The target was a bacterial type II toxin-antitoxin system toxin of the RelE/ParE family: MHFTFSESASRDVKKLPKNIQKRLRTKLRHCQSAAEPLSFGKRLSKHQVATHRFRVGAYRLLVKQTGQELRILRVRHRKDVYKT

The starting binder was a 117-residue nanobody: QVQLVESGGGLVQPGGSLRLSCAASRSVSSFSYMGWYRQAPGKERESVASHFRGLFTIYADSVKGRFTISRDNAKNTVYLQMNSLKPEDTAVYYCTTLLRSSTRHSWGQGTQVTVSS

Co-folded model of the target and the binder:
Amino acid sequence: MHFTFSESASRDVKKLPKNIQKRLRTKLRHCQSAAEPLSFGKRLSKHQVATHRFRVGAYRLLVKQTGQELRILRVRHRKDVYKT
Amino acid sequence: QVQLVESGGGLVQPGGSLRLSCAASRSVSSFSYMGWYRQAPGKERESVASHFRGLFTIYADSVKGRFTISRDNAKNTVYLQMNSLKPEDTAVYYCTTLLRSSTRHSWGQGTQVTVSS
């Protein structure tokens, strides 16, 4: 499986502090090298678009799985995740 | 659609170097993502290098410090420089891209790399 970023998620990441961007990079590297990358996240059954949610510190990644692609849709602080 | 053609694979001795090329039918400046994957016999395909445009590059731990992804916009080509090659680097190597306007990845046919004495 491999991660990609939507345009919105790319903009979200660029606004984050650099230390959080580094933690995100590290998390994605670990997930991509794992036998079961989806085990690092939680399945979402009620979200209209996202299929999974991953965690990086206080931030959440909304992710849509389509086959072997894990598309990161948004990156939001945990207190903001319900606003969209 | 993007057509991708890998080349530059071959047989090399341990400690040697190879540069893989991935020629694209579209401008590589249009890609939001460029990646190299490999698959050894009996193993799952694994990410080797992933470049997320405007963000960062991720390498697998097994190749960090030895492999470098790059591109040449004028030639519409993505590269993988592989140094200090080891027998465990033996695999079929695939390039993949994602256009900024697309939701589907494009994949090449692969090129064989064999590291053996």
């Amino acid at each position: 499986m491999h991660f990609t970023f939507s345009e919105s998620a790319s903009r979200d990441v660029k606004k984050l502090p650099k230390n959080i961007q580094k933690r995100l990079r590290t998390k994605l590297r670990h997930c991509q090298s794992a036998a079961e990358p989806l085990s690092f996240g939680k399945r979402l059954s009620k979200h209209q678009v996202a299929t999974h949610r991953f965690r990086v510190g206080a931030y959440r990644l909304l992710v849509k799985q389509t086959g072997q692609e894990l598309r990161i849709l948004r990156v939001r602080h945990r207190k903001d995740v319900y606003k969209t | 659609q993007v057509q991708l053609v890998e080349s530059g694979g071959g047989l090399v001795q341990p400690g040697g170097s190879l540069r893989l090329s991935c020629a694209a039918s579209r401008s590589v400046s249009s890609f939001s993502y460029m990646g190299w994957y490999r698959q050894a016999p009996g193993k799952e395909r694994e990410s080797v290098a992933s470049h997320f445009r405007g963000l960062f590059t991720i390498y697998a731990d097994s190749v960090k410090g030895r492999f470098t992804i790059s591109r040449d916009n004028a030639k519409n080509t993505v590269y993988l420089q592989m140094n200090s090659l080891k027998p465990e680097d033996t695999a079929v190597y695939y390039c993949t891209t994602l256009l900024r306007s697309s939701t589907r990845h494009s994949w090449g046919q692969g090129t064989q790399v064999t590291v053996s004495s």

The site combined a helical surface (target Ser10, Val13, Lys14, Leu24, Arg25, Leu28, Arg29 and Gln32) with strands carrying His2 to Phe5, Glu69 and Arg71. The binder's CDR2 lay against Phe5 and the helices, while CDR3 reached the strands. Numbering runs sequentially along each chain and follows no antibody scheme.

All structures and binding outcomes here came from computational prediction, not from measurement. Each candidate was built on the best design so far, called the template, and compared with it.

## Candidate 1: F52Y + S101G + T103S

Binder Phe52, in CDR2, packed against target Phe3 and Phe5. In CDR3, Ser101 had no stable contact and Thr103 grazed target Glu69 and Arg71. The combination was predicted to be advantageous and became the template.

Tyr52 kept the packing and added hydrogen bonds to target Gln32 and the Phe3 backbone, while the CDR3 swaps left their contacts unchanged. Binder Tyr37 lost its hydrogen bond to His2, and Leu55 its contact with Ser10. The new hydroxyl may have helped, but no swap was tested separately.

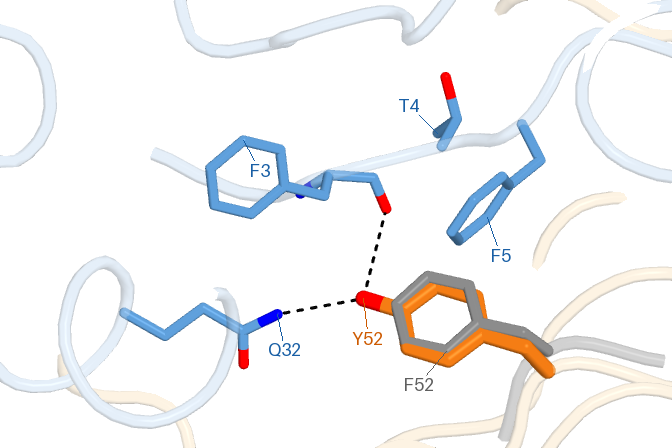
F52Y near target Phe3, Phe5 and Gln32, with the old side chain gray, the new one orange and target residues blue. Dashes in these pictures mark polar contacts in a single prediction; some don't hold up in repeat predictions, and the text doesn't count them.

## Candidate 2: Y52I

Binder Tyr52 both packed and hydrogen-bonded around target Phe3, Phe5 and Gln32. Replacing it with isoleucine was predicted to be advantageous, and the swap was carried forward.

Ile52 touched only Phe5. Binder Tyr33 gained packing on target His2 and Thr4, and Tyr37 on Met1, while Leu98 and His105 lost Thr4 and Ile58 lost Arg25. The smaller side chain may have let the binder settle differently against the strand. The tyrosine's hydrogen bonds were evidently dispensable.

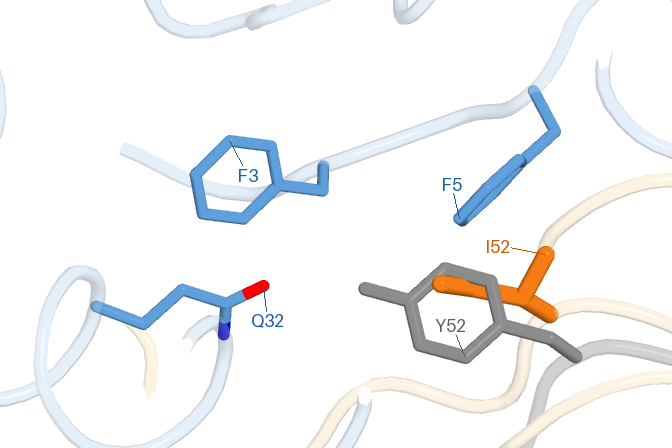
Y52I with target Phe3, Phe5 and Gln32.

## Candidate 3: S50N + T57K + R100Q

In CDR2, Ser50 hydrogen-bonded to target Gln32, and Thr57 made a backbone hydrogen bond with Arg25. CDR3 Arg100 formed a salt bridge with target Glu7. Together, the swaps were predicted to be severely damaging.

The model could not place the binder reliably. Glutamine removed a charge partner for Glu7, and lysine may have brought positive charge near Arg25, but the blame could not be divided.

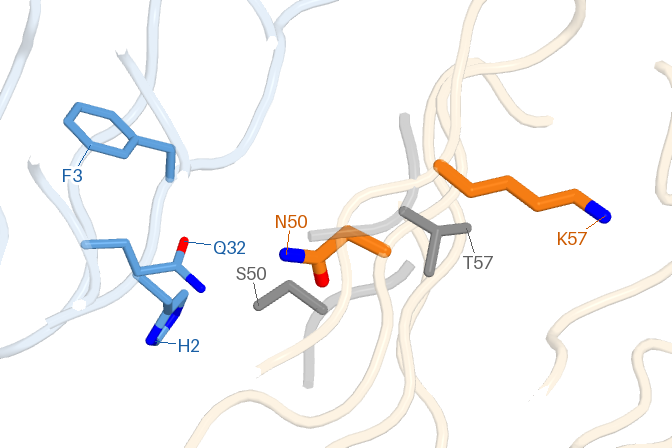
S50N and T57K with target His2, Phe3 and Gln32.

## Candidate 4: I52H + R100K + G101S

Binder Ile52 rested on target Phe5, Arg100 paired with Glu7, and Gly101 had no lasting contact. The prediction for this set was strongly damaging.

His52 still met Phe5, Lys100 only brushed Glu7, and Ser101 remained free. Binder Tyr37 lost its contacts with target Met1, His2 and Gln68. Either the missing salt bridge or a polar ring beside Phe5 could have contributed.

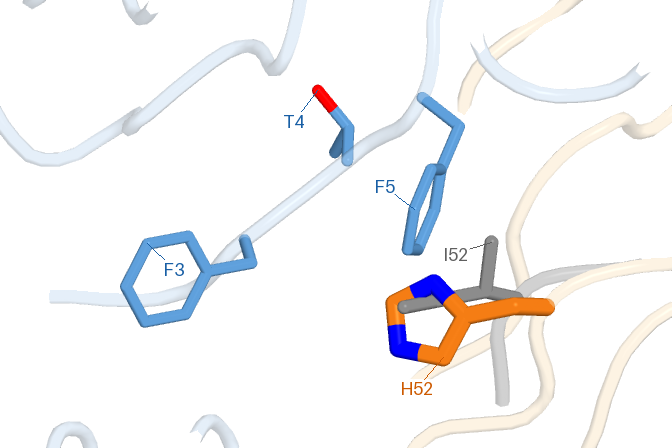
I52H with target Phe3, Thr4 and Phe5.

## Candidate 5: F56L

CDR2 Phe56 sat among target Phe5, Leu24, Arg25 and Leu28. Leucine here was predicted to be highly damaging.

No dependable binding arrangement emerged. Leucine is also hydrophobic, so the loss suggested that this pocket needed the reach and flat face of the ring.

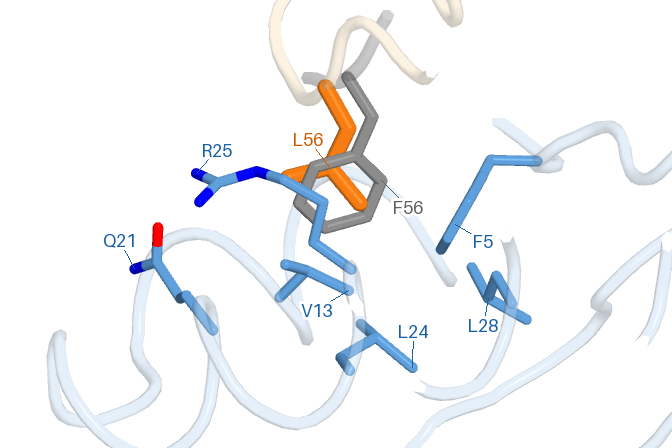
F56L with target Phe5, Val13, Leu24, Arg25 and Leu28.

## Candidate 6: I52L

Binder Ile52 had one packing partner, target Phe5. Its isomer leucine was predicted to be very damaging.

The complex became too uncertain to read contacts from. With size and polarity unchanged, shape was the likely cause: isoleucine branches closer to the backbone. Branching there was no absolute requirement, since phenylalanine and tyrosine had both docked.

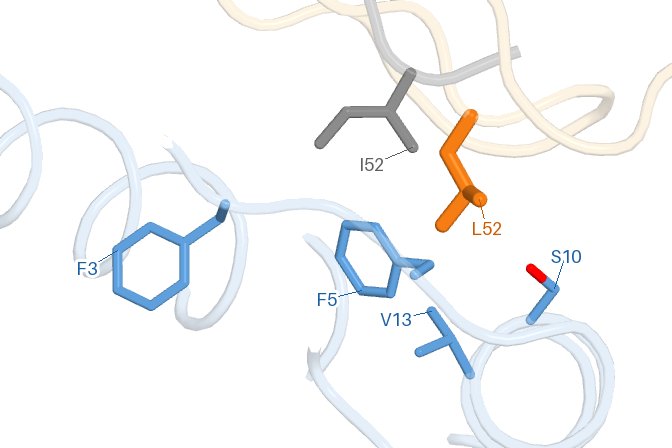
I52L with target Phe3, Phe5, Ser10 and Val13.

## Candidate 7: L55H

CDR2 Leu55 lay against target Phe5, Ser10, Val13 and Lys14. The model predicted a severely damaging effect from histidine.

It found no convincing placement for the binder. A rigid, polar ring probably suited the nonpolar surface of Phe5 and Val13 poorly.

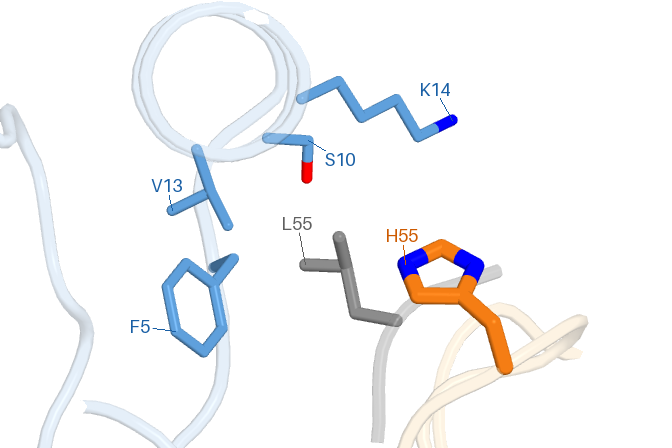
L55H, overlaid on the template's pose, with target Phe5, Ser10, Val13 and Lys14.

## Candidate 8: L98N

CDR3 Leu98 made only glancing contact with target Thr4, Glu69 and Arg71. Asparagine was predicted to be damaging, though less so than the preceding swap.

Asn98 grazed Glu69 alone, and binder Arg100 lost its salt bridge to Glu7. Leucine may have helped by positioning CDR3 more than by touching the target.

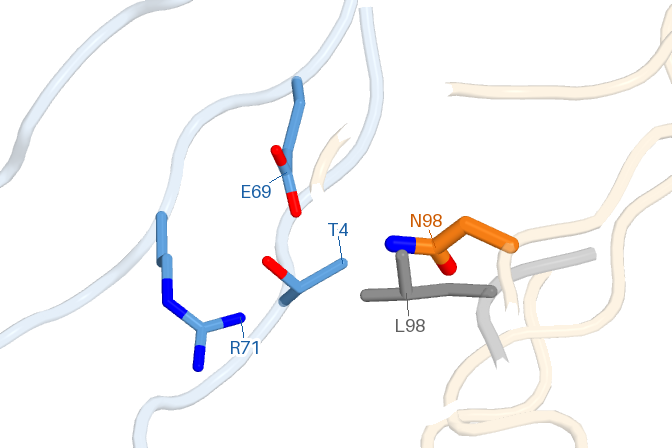
L98N with target Thr4, Glu69 and Arg71.

## Candidate 9: I58H

CDR2 Ile58 packed against target Leu28 and Arg29. A strongly damaging result was predicted for histidine.

The binder no longer had a well-defined position. Leu28 and the hydrocarbon stem of Arg29 offered a nonpolar surface, which isoleucine probably covered better than a polar ring could.

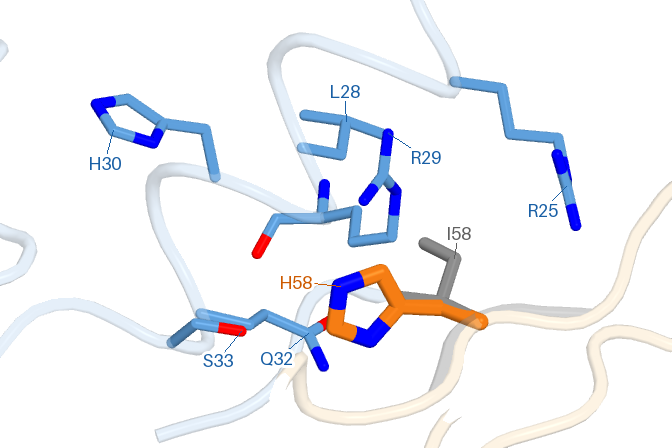
I58H, overlaid on the template's pose, with target Arg25, Leu28, Arg29 and Gln32.

## Candidate 10: T57L

Binder Thr57 engaged target Arg25 through a backbone hydrogen bond. This swap was predicted to be highly damaging.

Leu57 lost that bond and barely reached Arg25. So small a change in contacts hardly explained the size of the effect. Threonine, which favors extended backbones, may have supported the shape of CDR2.

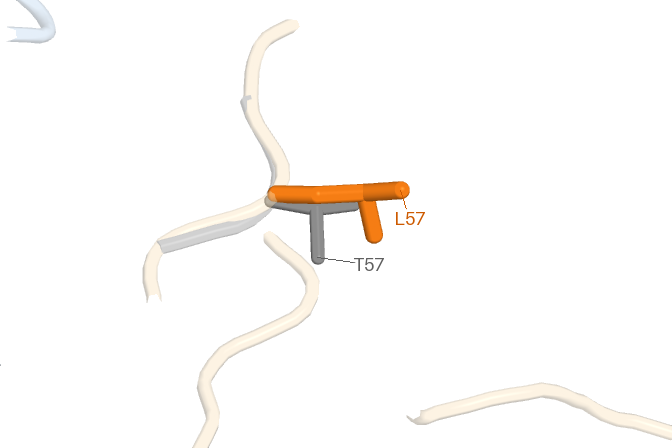
T57L, with no target residue near enough to draw.

## Candidate 11: R53P

CDR2 Arg53 had no persistent contact with the target. Proline was predicted to be advantageous, and this candidate became the template.

Pro53 stayed clear of the target too. Binder Tyr37 lost its packing on Met1, and Thr57 its hydrogen bond with Arg25, so contacts did not explain the gain. Proline may have stiffened the loop, or removing a positive charge may have helped against this basic target.

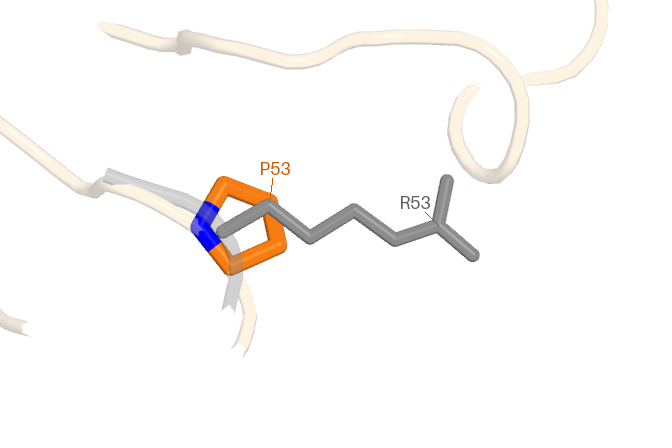
R53P, with no target residue within drawing range.

## Candidate 12: Y33W

CDR1 Tyr33 packed on target His2 and Thr4. Enlarging it to tryptophan was predicted to be severely damaging.

Trp33 touched the same two residues, leaving no evident cause in the contacts. The larger ring may have fitted less comfortably, or the hydroxyl may have mattered within the binder.

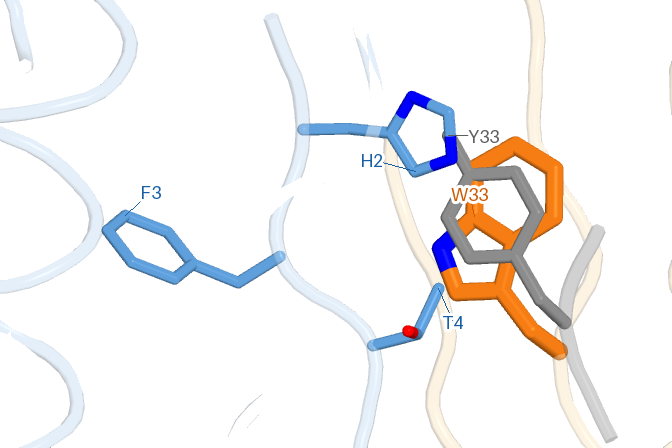
Y33W with target His2, Phe3 and Thr4.

## Candidate 13: F56V

In this template, binder Phe56 touched target Val13 as well as Phe5, Leu24, Arg25 and Leu28. For valine, the prediction was very damaging.

The model settled on no trustworthy complex. Valine is shorter even than leucine and probably left much of the pocket empty.

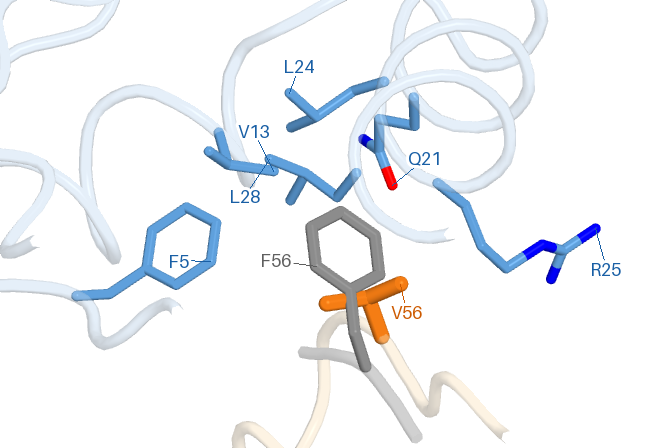
F56V with target Phe5, Val13, Leu24, Arg25 and Leu28.

## Candidate 14: L55I

Binder Leu55 spanned target Phe5 and the helix residues Ser10, Val13 and Lys14. Isoleucine was predicted to be strongly damaging.

Ile55 kept the helix contacts but missed Phe5. CDR3 gained backbone hydrogen bonds with target Glu7 and Arg71 and packing on Thr4, while binder Tyr33, Tyr37 and Asp61 lost contacts with His2, Gln68 and Ser33, respectively. Leucine's shape seemed necessary to reach both helix and strand, and the gains elsewhere did not compensate.

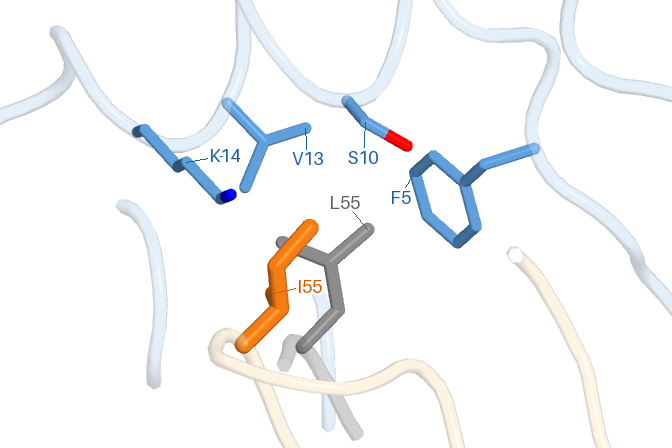
L55I with target Phe5, Ser10, Val13 and Lys14.

## Candidate 15: F56R

Binder Phe56 occupied the largely hydrophobic pocket between target Phe5 and the helices. Introducing arginine was predicted to be highly damaging.

The binder docked differently, with Arg56 making a backbone hydrogen bond with target His30 and lying near the like charge of Arg23. The original pocket, bordered by Arg25, probably could not accommodate a buried positive charge.

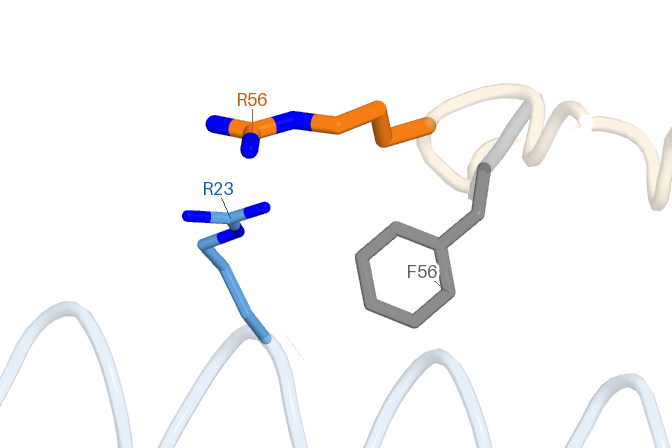
F56R near target Arg23, with the two binders superimposed.

## Candidate 16: Y33H + S50Q + F56I

Binder Tyr33 rested on target His2 and Thr4, Ser50 lightly touched His2 and Gln32, and Phe56 filled its pocket. The trio was predicted to be severely damaging.

No reliable pose was found. Losing the ring at 56 could have been enough, given the single swaps there, so little could be concluded about the other two.

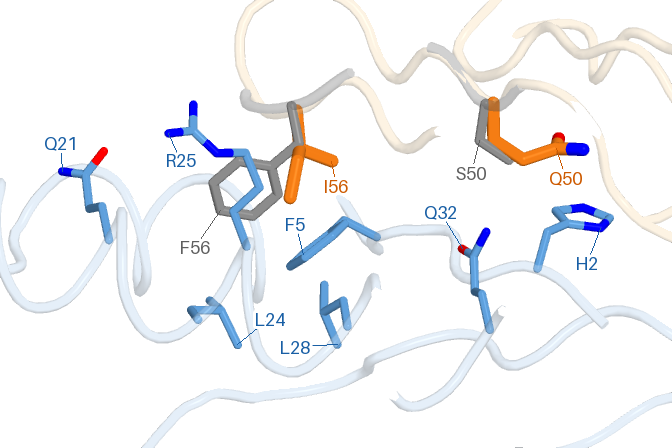
F56I and S50Q, overlaid on the template's pose, with target His2, Phe5, Leu24, Leu28 and Gln32.

## Candidate 17: S50K + L55V + H105F

Binder Ser50 skimmed target His2 and Gln32, and Leu55 bridged Phe5 and the adjacent helix. CDR3 His105 hydrogen-bonded to target His2 and packed against it and Glu69. This combination was predicted to be very damaging.

The binder's placement was again unresolved. Valine shares the branching of the isoleucine tried at 55, but the added charge at 50 and the loss of hydrogen bonding at 105 were also plausible causes.

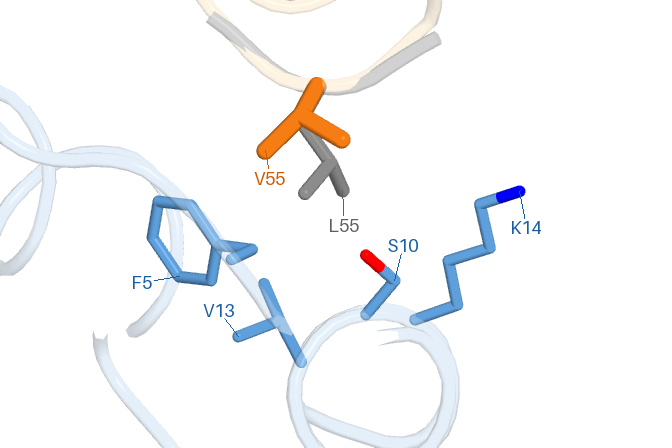
L55V, overlaid on the template's pose, with target Phe5, Ser10, Val13 and Lys14.

## The resulting design

Candidate 11 was the best overall, carrying F52I + R53P + S101G + T103S. It was predicted to be highly advantageous relative to the start, with a confidently modelled interface.

Its sequence was: QVQLVESGGGLVQPGGSLRLSCAASRSVSSFSYMGWYRQAPGKERESVASHIPGLFTIYADSVKGRFTISRDNAKNTVYLQMNSLKPEDTAVYYCTTLLRGSSRHSWGQGTQVTVSS

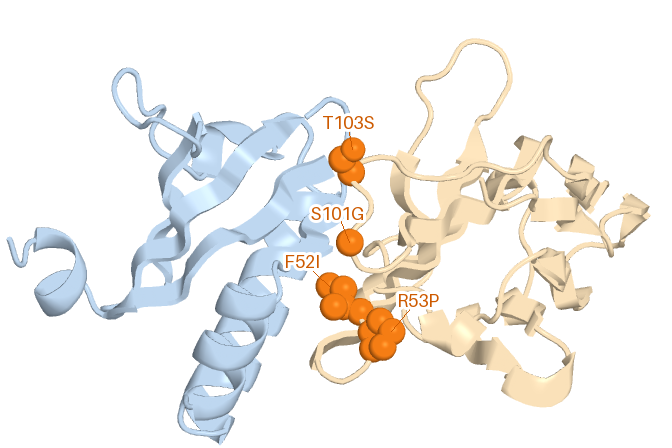
The final complex, with the target pale blue, the binder pale orange and side chains differing from the start as orange spheres.

The predictions favored a closely fitted hydrophobic CDR2 centered on target Phe5. Binder position 56 needed phenylalanine's ring among target Phe5, Val13, Leu24, Arg25 and Leu28. Leucine at 55 linked Phe5 to the neighboring helix, isoleucine did best at 52 against Phe5, and isoleucine at 58 covered Leu28 and Arg29. Pro53, Thr57 and Leu98 were preferred despite little direct contact, possibly for loop shape.

Around this core, binder Tyr33, Tyr37 and His105 gathered on target His2, Asp61 formed a salt bridge with Arg29, and Ser102 made a backbone hydrogen bond with Arg71. Of these, only Tyr33 was tested alone. Binder Lys64 remained near the like charge of Arg29, an untested possible liability.

The predictions argued against polar or charged side chains in the core, smaller ones at 56 and tryptophan at 33. Even exchanging leucine and isoleucine at 52 or 55 was strongly disfavored: on this surface, side-chain shape appeared to count for more than extra hydrogen bonds.